# Fitting a helical minibinder and its tail to a DUF2147 protein

The binding site on the DUF2147 domain-containing protein from Rhodosalinus halophilus mixes greasy and charged chemistry. Leucine, valine and proline sit close to arginines, while neighboring strands offer both hydrophobic side chains and polar backbone. A binder has to cover the nonpolar patches without stranding the polar groups.

Target sequence: MTSPSPLSSFAAMGLIAAQAVPAGAEPVLGTWRTGPDSKDQYAHVVVERCAQDICGTIARAFDAQGREIHTPNVGERVFWGLEPAGGNRYEGRAYVPAHDRTYDGELVLEGDRLTVRGCLGPVCRSQKWRRVR

Starting binder: GNKNMSKKEAEEELEKLIEELWKNVGKMSDEEVKKYKKIYAELIKKYGLEEFAKKLEKKSSNMKFMDQ

The 68-residue binder had three helices and a C-terminal tail. Each mutant was built on the best design so far, the template, and compared with it. All structures and effects described here are model predictions, untested by experiment.

## Helix 2 and the tail

In V33L+S61T, the binder's V33 had rested on target L120, while S61 only grazed target R125. Predicted binding was unchanged, and the starting design remained the template. L33 reached target R101 as well as L120, and T61 found no lasting partner. The extra reach brought no evident benefit.

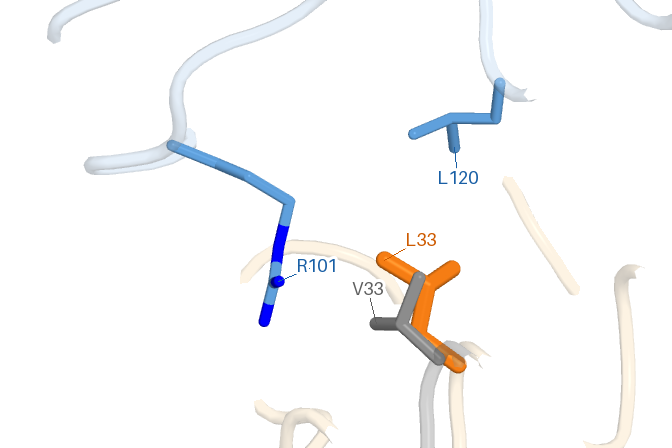
V33L beside target R101 and L120, with the old side chain in gray, the new one in orange and target residues in blue. In every panel, a dashed line is a polar contact in that particular model; the text goes by what most predictions agree on, which may be fewer bonds.

M63I altered a tail residue that lay against target R125 and hydrogen-bonded through its backbone to S126 and Q127. The mutant ranked level with the template. I63 kept those bonds and extended its packing to target H99, S126 and Q127. Backbone bonding, available to either residue, may explain the tolerance.

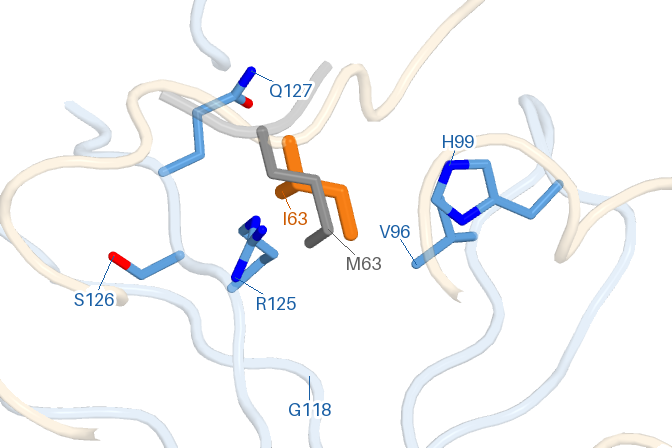
M63I among target H99, R125, S126 and Q127.

N62T+M66F replaced an asparagine touching target Q127 and a methionine touching target A43 and N73. The modelled interface was about as good as before. T62 let go of the target, while F66 added target Q41 and Y42. Either both changes mattered little or they cancelled.

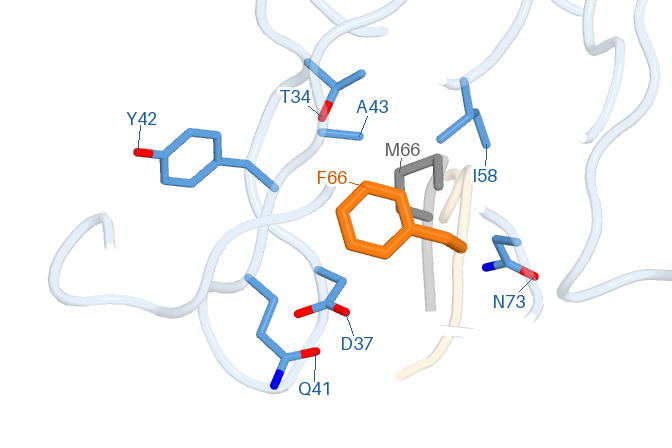
M66F near target Q41, Y42, A43 and N73.

In F65I+D67F, F65 had occupied a hydrophobic patch formed by target V78, F79, V96, V116 and W129. D67 had hydrogen-bonded to target S38, close to the like charge of target D37. Predicted affinity decreased. F67 took over part of the patch, I65 moved to target R125, and binder M63 lost its backbone bond to target S126. The patch seems to attract an aromatic ring, perhaps here at the cost of pulling the tail out of register.

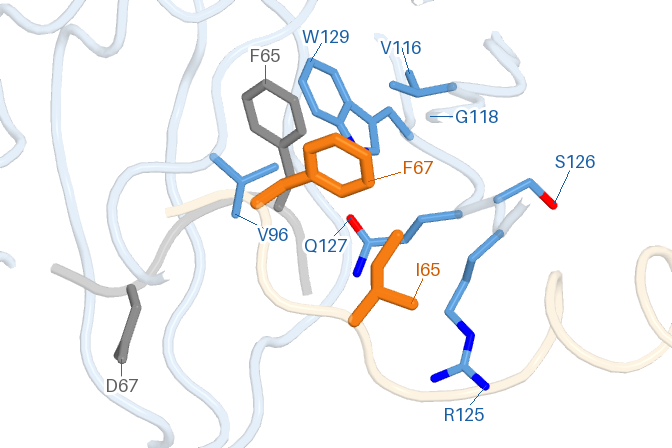
F65I+D67F with target V96, V116, R125 and W129, the old binder laid onto the new pose.

## Helices 1 and 3

V25Q changed a helix 1 valine that packed against target H99. Predicted binding was sharply reduced, and the binder could no longer be placed with confidence. A longer, polar side chain probably fits poorly where a compact hydrophobe sat.

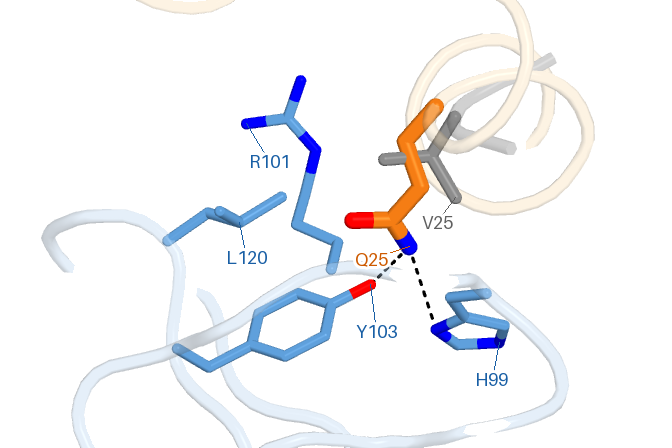
V25Q with target H99, R101, Y103 and L120.

E57L+K64E replaced a helix 3 glutamate, which formed a salt bridge with target R117 and touched C124, and a tail lysine lying against target D37. This mutant ranked lower. L57 settled on target P122, V123 and C124, E64 made only glancing contacts, and binder D67 lost its bond to target S38. Losing the salt bridge and placing an acid near target D37 could each have hurt.

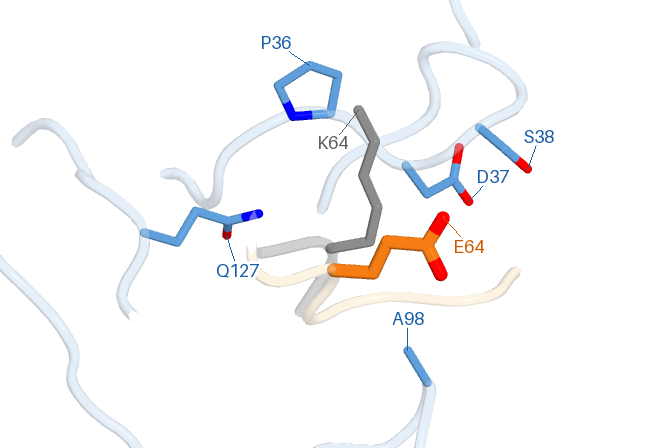
K64E near target D37, S38, A98 and Q127.

In W22L+Q68S, the helix 1 tryptophan had spanned target Y103, V123, C124 and R125, whereas the terminal glutamine merely brushed target D37, T71 and N73. The pair was computed to be strongly unfavorable, with no reliable binding mode. Removing the broad indole ring is the likelier cause, although it was not tested alone.

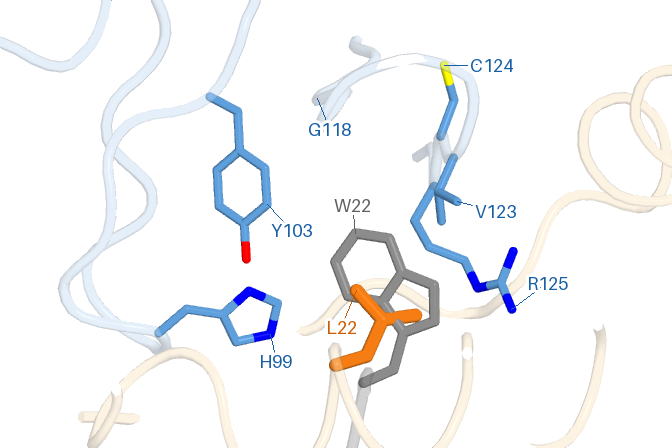
W22L against target Y103, V123, C124 and R125.

M28D+E57L changed a loop residue whose backbone hydrogen-bonded to target R101, and again removed the partner of target R117. The mutant ranked far lower, and its placement was uncertain. E57L had kept a defined pose alongside K64E, so D28 may have added damage of its own, perhaps by disturbing the loop between the first two helices.

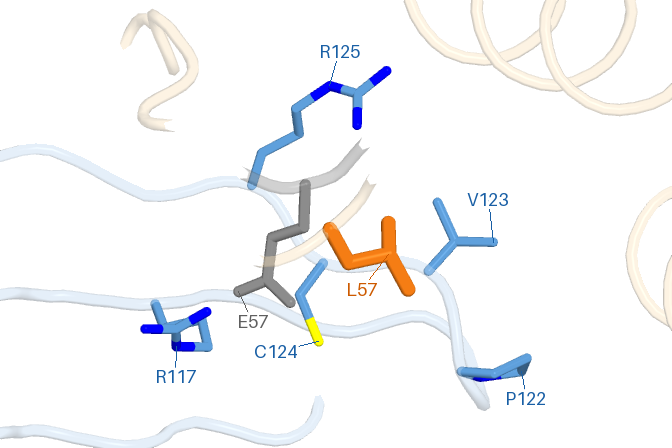
E57L beside target R117, P122, V123 and C124.

I18T put a smaller, polar residue where the binder packed on target V123. Predicted affinity held steady, so the template was still the starting design. T18 kept only a light touch on V123, suggesting that this contact can be loosened at little cost.

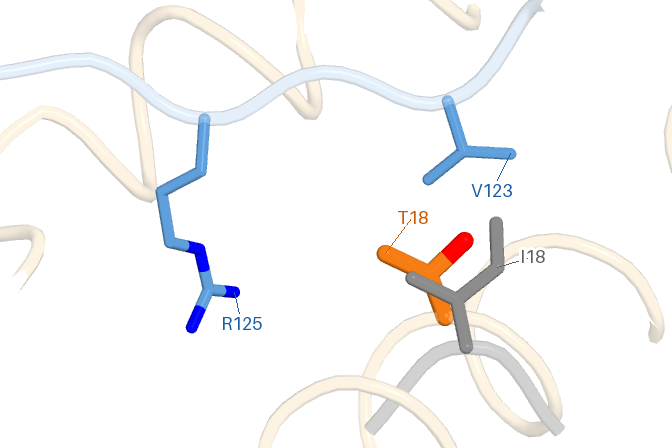
I18T near target V123 and R125.

## The tail and the helix contacts around it

N62E introduced a negative charge where the asparagine had leaned on target Q127. Predicted binding improved, and this mutant became the template. E62 itself only skimmed target S126, but the tail rearranged: binder S60 and S61 now bonded to the backbone of target C124, and Q68 to that of target A98. An acid may suit a strand carrying target R125 and K128, but the glutamate's own contacts do not explain the gain.

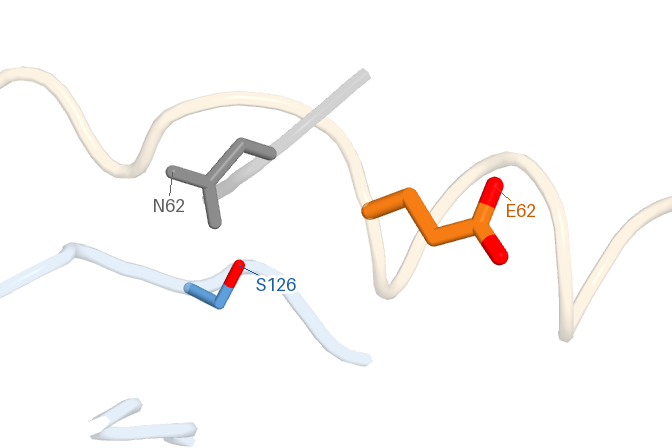
N62E beside target S126, the old binder laid onto the new pose.

In G26V+S61L, G26 had been just within reach of target H99, and the S61 backbone had bonded to target C124 and S126. The modelled interface deteriorated, and the pose shifted. V26 packed on H99, and L61 on target V96, R125 and S126, but binder S60 lost its bond to C124 and M63 left R125. The added bulk may have displaced existing contacts, though either mutation could be responsible.

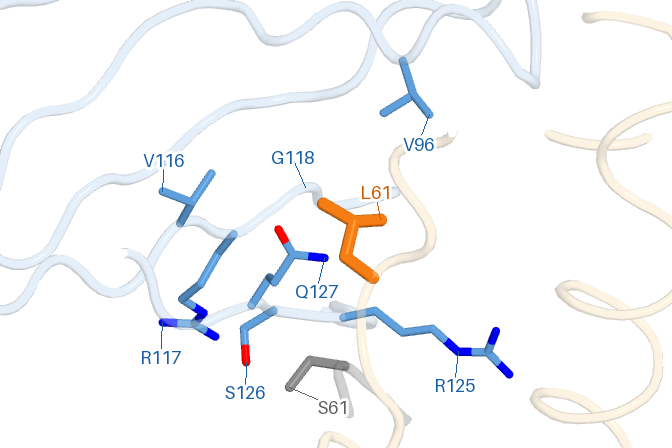
S61L among target V96, R125, S126 and Q127, the old binder laid onto the new pose.

G26H+F65V changed the same glycine together with F65, which in this template touched target V96, H99, Y103, R125 and S126. Predicted affinity decreased steeply, and the binder moved. H26 still only grazed H99, while V65 was left with a backbone bond to target N73. As with isoleucine earlier, a smaller branched side chain apparently could not hold the ring's place, although H26 may share the blame.

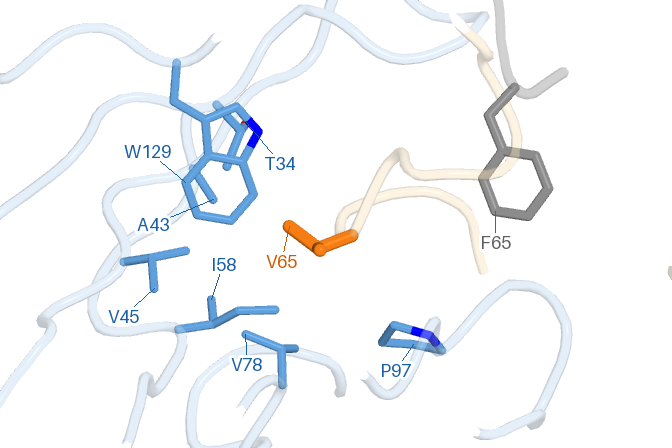
F65V with target A43, V78, P97 and W129, the old binder laid onto the new pose.

In K37R+E57K, binder K37 had lightly touched target L120 and G121, and E57 was resting on target P122. The combination was computed to be very unfavorable and gave no trustworthy pose. Although this template lacked the salt bridge, a lysine at 57 would bring positive charge near target R117, a plausible source of repulsion.

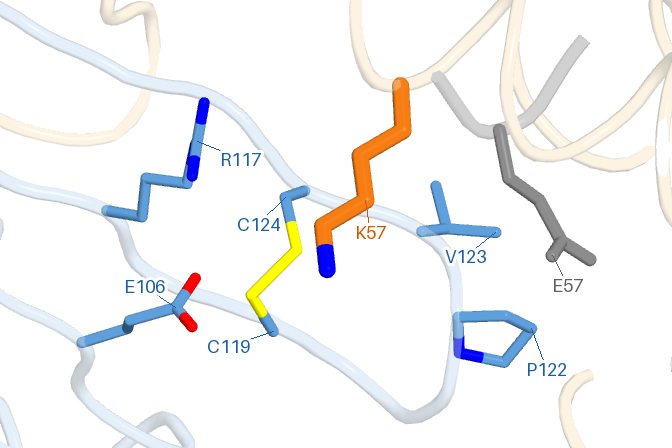
E57K near target E106, R117, P122 and C124.

## The target's 120–123 turn and the strand beyond it

Y40F+M63S removed the hydroxyl from a helix 2 tyrosine lying on target P122 and V123, and shortened the methionine that packed on target R125 and bonded to the S126 backbone. The mutant ranked higher and became the template, with N62E retained. F40 kept the same partners, while S63 only brushed target P36 and Q127. In the shifted pose, binder I44 returned to P122 and E57 regained its salt bridge with target R117. Better seating of the helices may explain the gain, which cannot be assigned to either mutation.

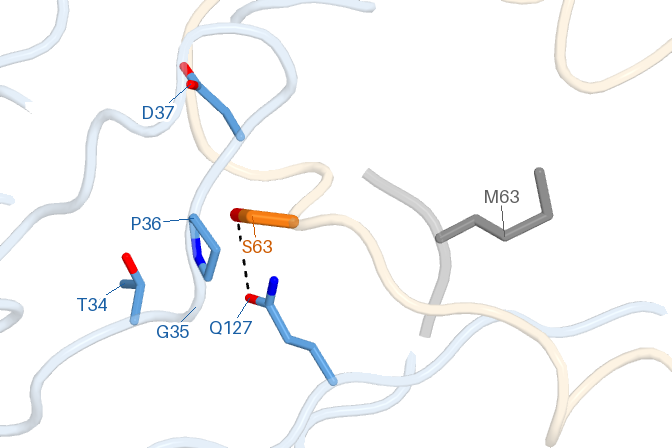
M63S near target P36, D37 and Q127, the old binder laid onto the new pose.

D67G deleted an acidic side chain that now hovered loosely by target D37, S38, N73 and A98. Predicted binding stayed about the same. G67 was similarly loose, so any charge repulsion it relieved was probably small.

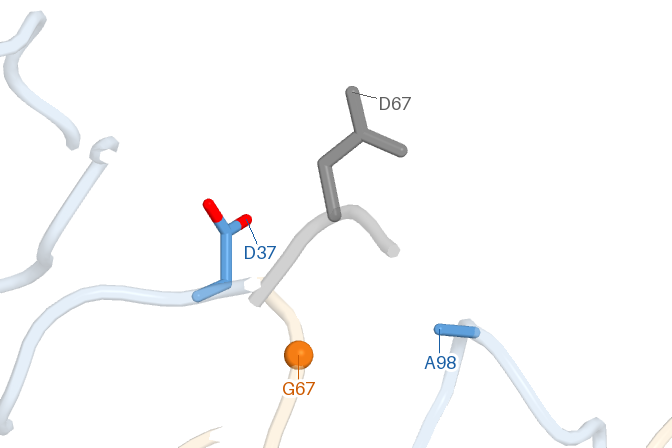
D67G beside target D37 and A98, the old binder laid onto the new pose.

M66L replaced a methionine in faint contact with target D37 and I58. The ranking hardly moved, and the template was kept. L66 reached target V96 and W129, and binder S61 bonded to target S126. As with F66, new packing from this position brought no clear predicted gain.

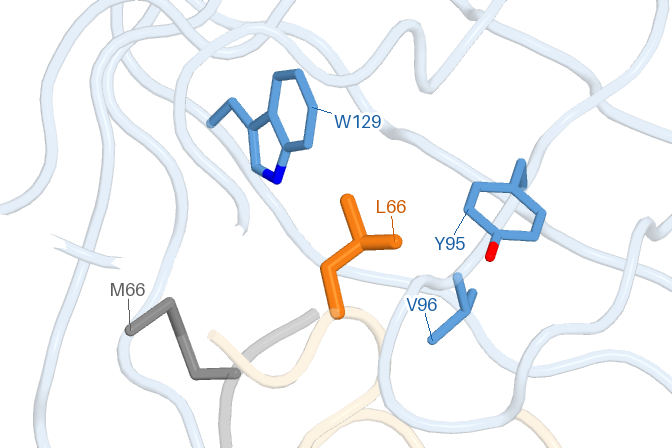
M66L against target Y95, V96 and W129, the old binder laid onto the new pose.

W22D+F65V removed both the tryptophan on target Y103, V123, C124 and R125 and the phenylalanine, now on target V96 and V116. The modelled interface deteriorated badly as the pose changed. D22 formed a salt bridge with R125, and V65 had no stable contact. An ion pair apparently could not make up for the lost aromatic packing.

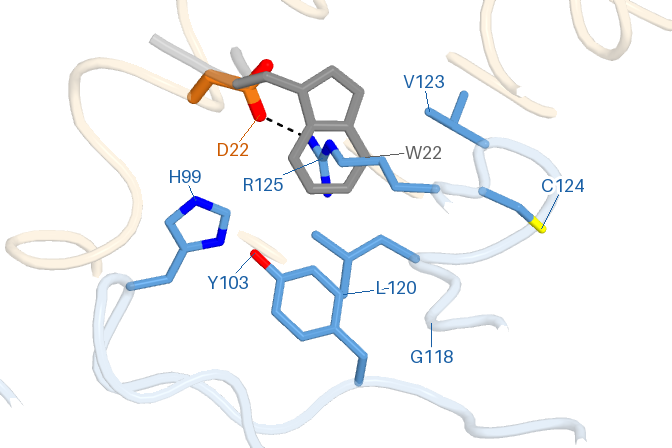
W22D with target Y103, V123, C124 and R125.

I18S+K64G trimmed the isoleucine on target V123 and a lysine that no longer had a steady partner. Predicted binding was reduced. S18 scarcely touched V123, and G64 scarcely touched target D37. Since threonine had been tolerated at 18, either serine was a step too small or glycine made the tail too flexible; the contacts do not decide.

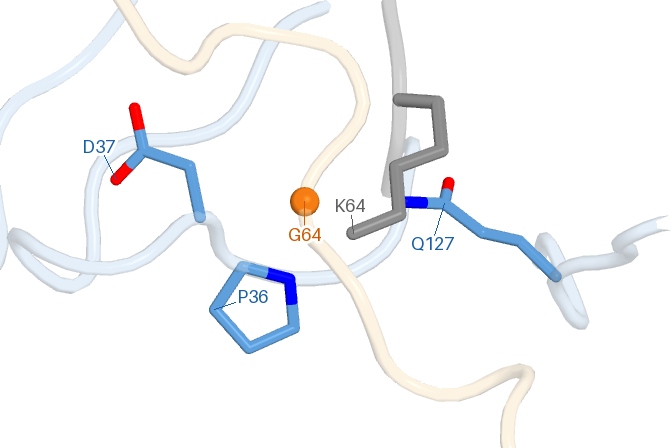
K64G near target P36, D37 and Q127, the old binder laid onto the new pose.

S61P+S63I changed two tail serines, the first detached from the target and the second barely reaching target P36 and Q127. Predicted affinity increased, and both mutations were kept. P61 packed on target R125. I63 lay against target H99, R125 and S126, with backbone bonds to S126 and Q127, while binder F65 gained target V78 and P97. Proline may stiffen the tail while isoleucine favors an extended strand. Isoleucine had been neutral in place of the original methionine, so its value probably depends on context.

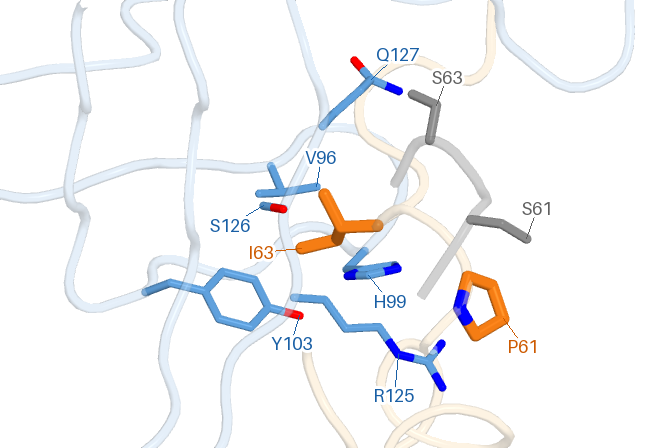
S61P+S63I along target H99, R125, S126 and Q127, the old binder laid onto the new pose.

## What this target wants

That mutant was the best design overall. It carried Y40F+S61P+N62E+M63I relative to the start and ranked far higher, with a confidently modelled interface.

Final binder: GNKNMSKKEAEEELEKLIEELWKNVGKMSDEEVKKYKKIFAELIKKYGLEEFAKKLEKKSPEIKFMDQ

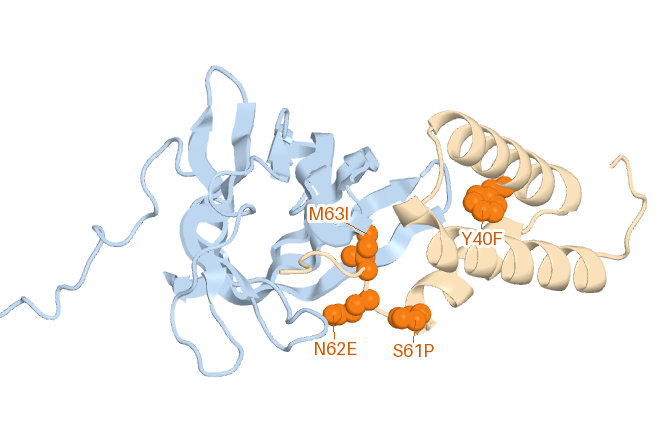
The final complex, with the target in pale blue, the binder in pale orange and side chains that differ from the start as orange spheres.

The predictions favor a large aromatic at binder position 22, across target Y103 and V123–R125, and a compact hydrophobe at 25, against target H99. Binder L21, V33, F40 and I44 cover the target's 120–123 turn with nonpolar surface. Acids at binder 30 and 57 pair with target R101 and R117, though D30 was never varied.

In the tail, the predictions favor proline, glutamate and isoleucine at 61–63, running along target R125–K128, and phenylalanine at 65, on target V78, V96 and W129. Binder positions 33, 66 and 67 appear more forgiving.

They disfavor glutamine at 25, and every mutant that replaced W22, F65 or E57, or enlarged G26, ranked lower, although those changes always came in pairs. Additional contacts often brought no predicted benefit, so the better bet is to preserve the aromatic packing, the charge pairing and the tail's backbone bonds to the target strand.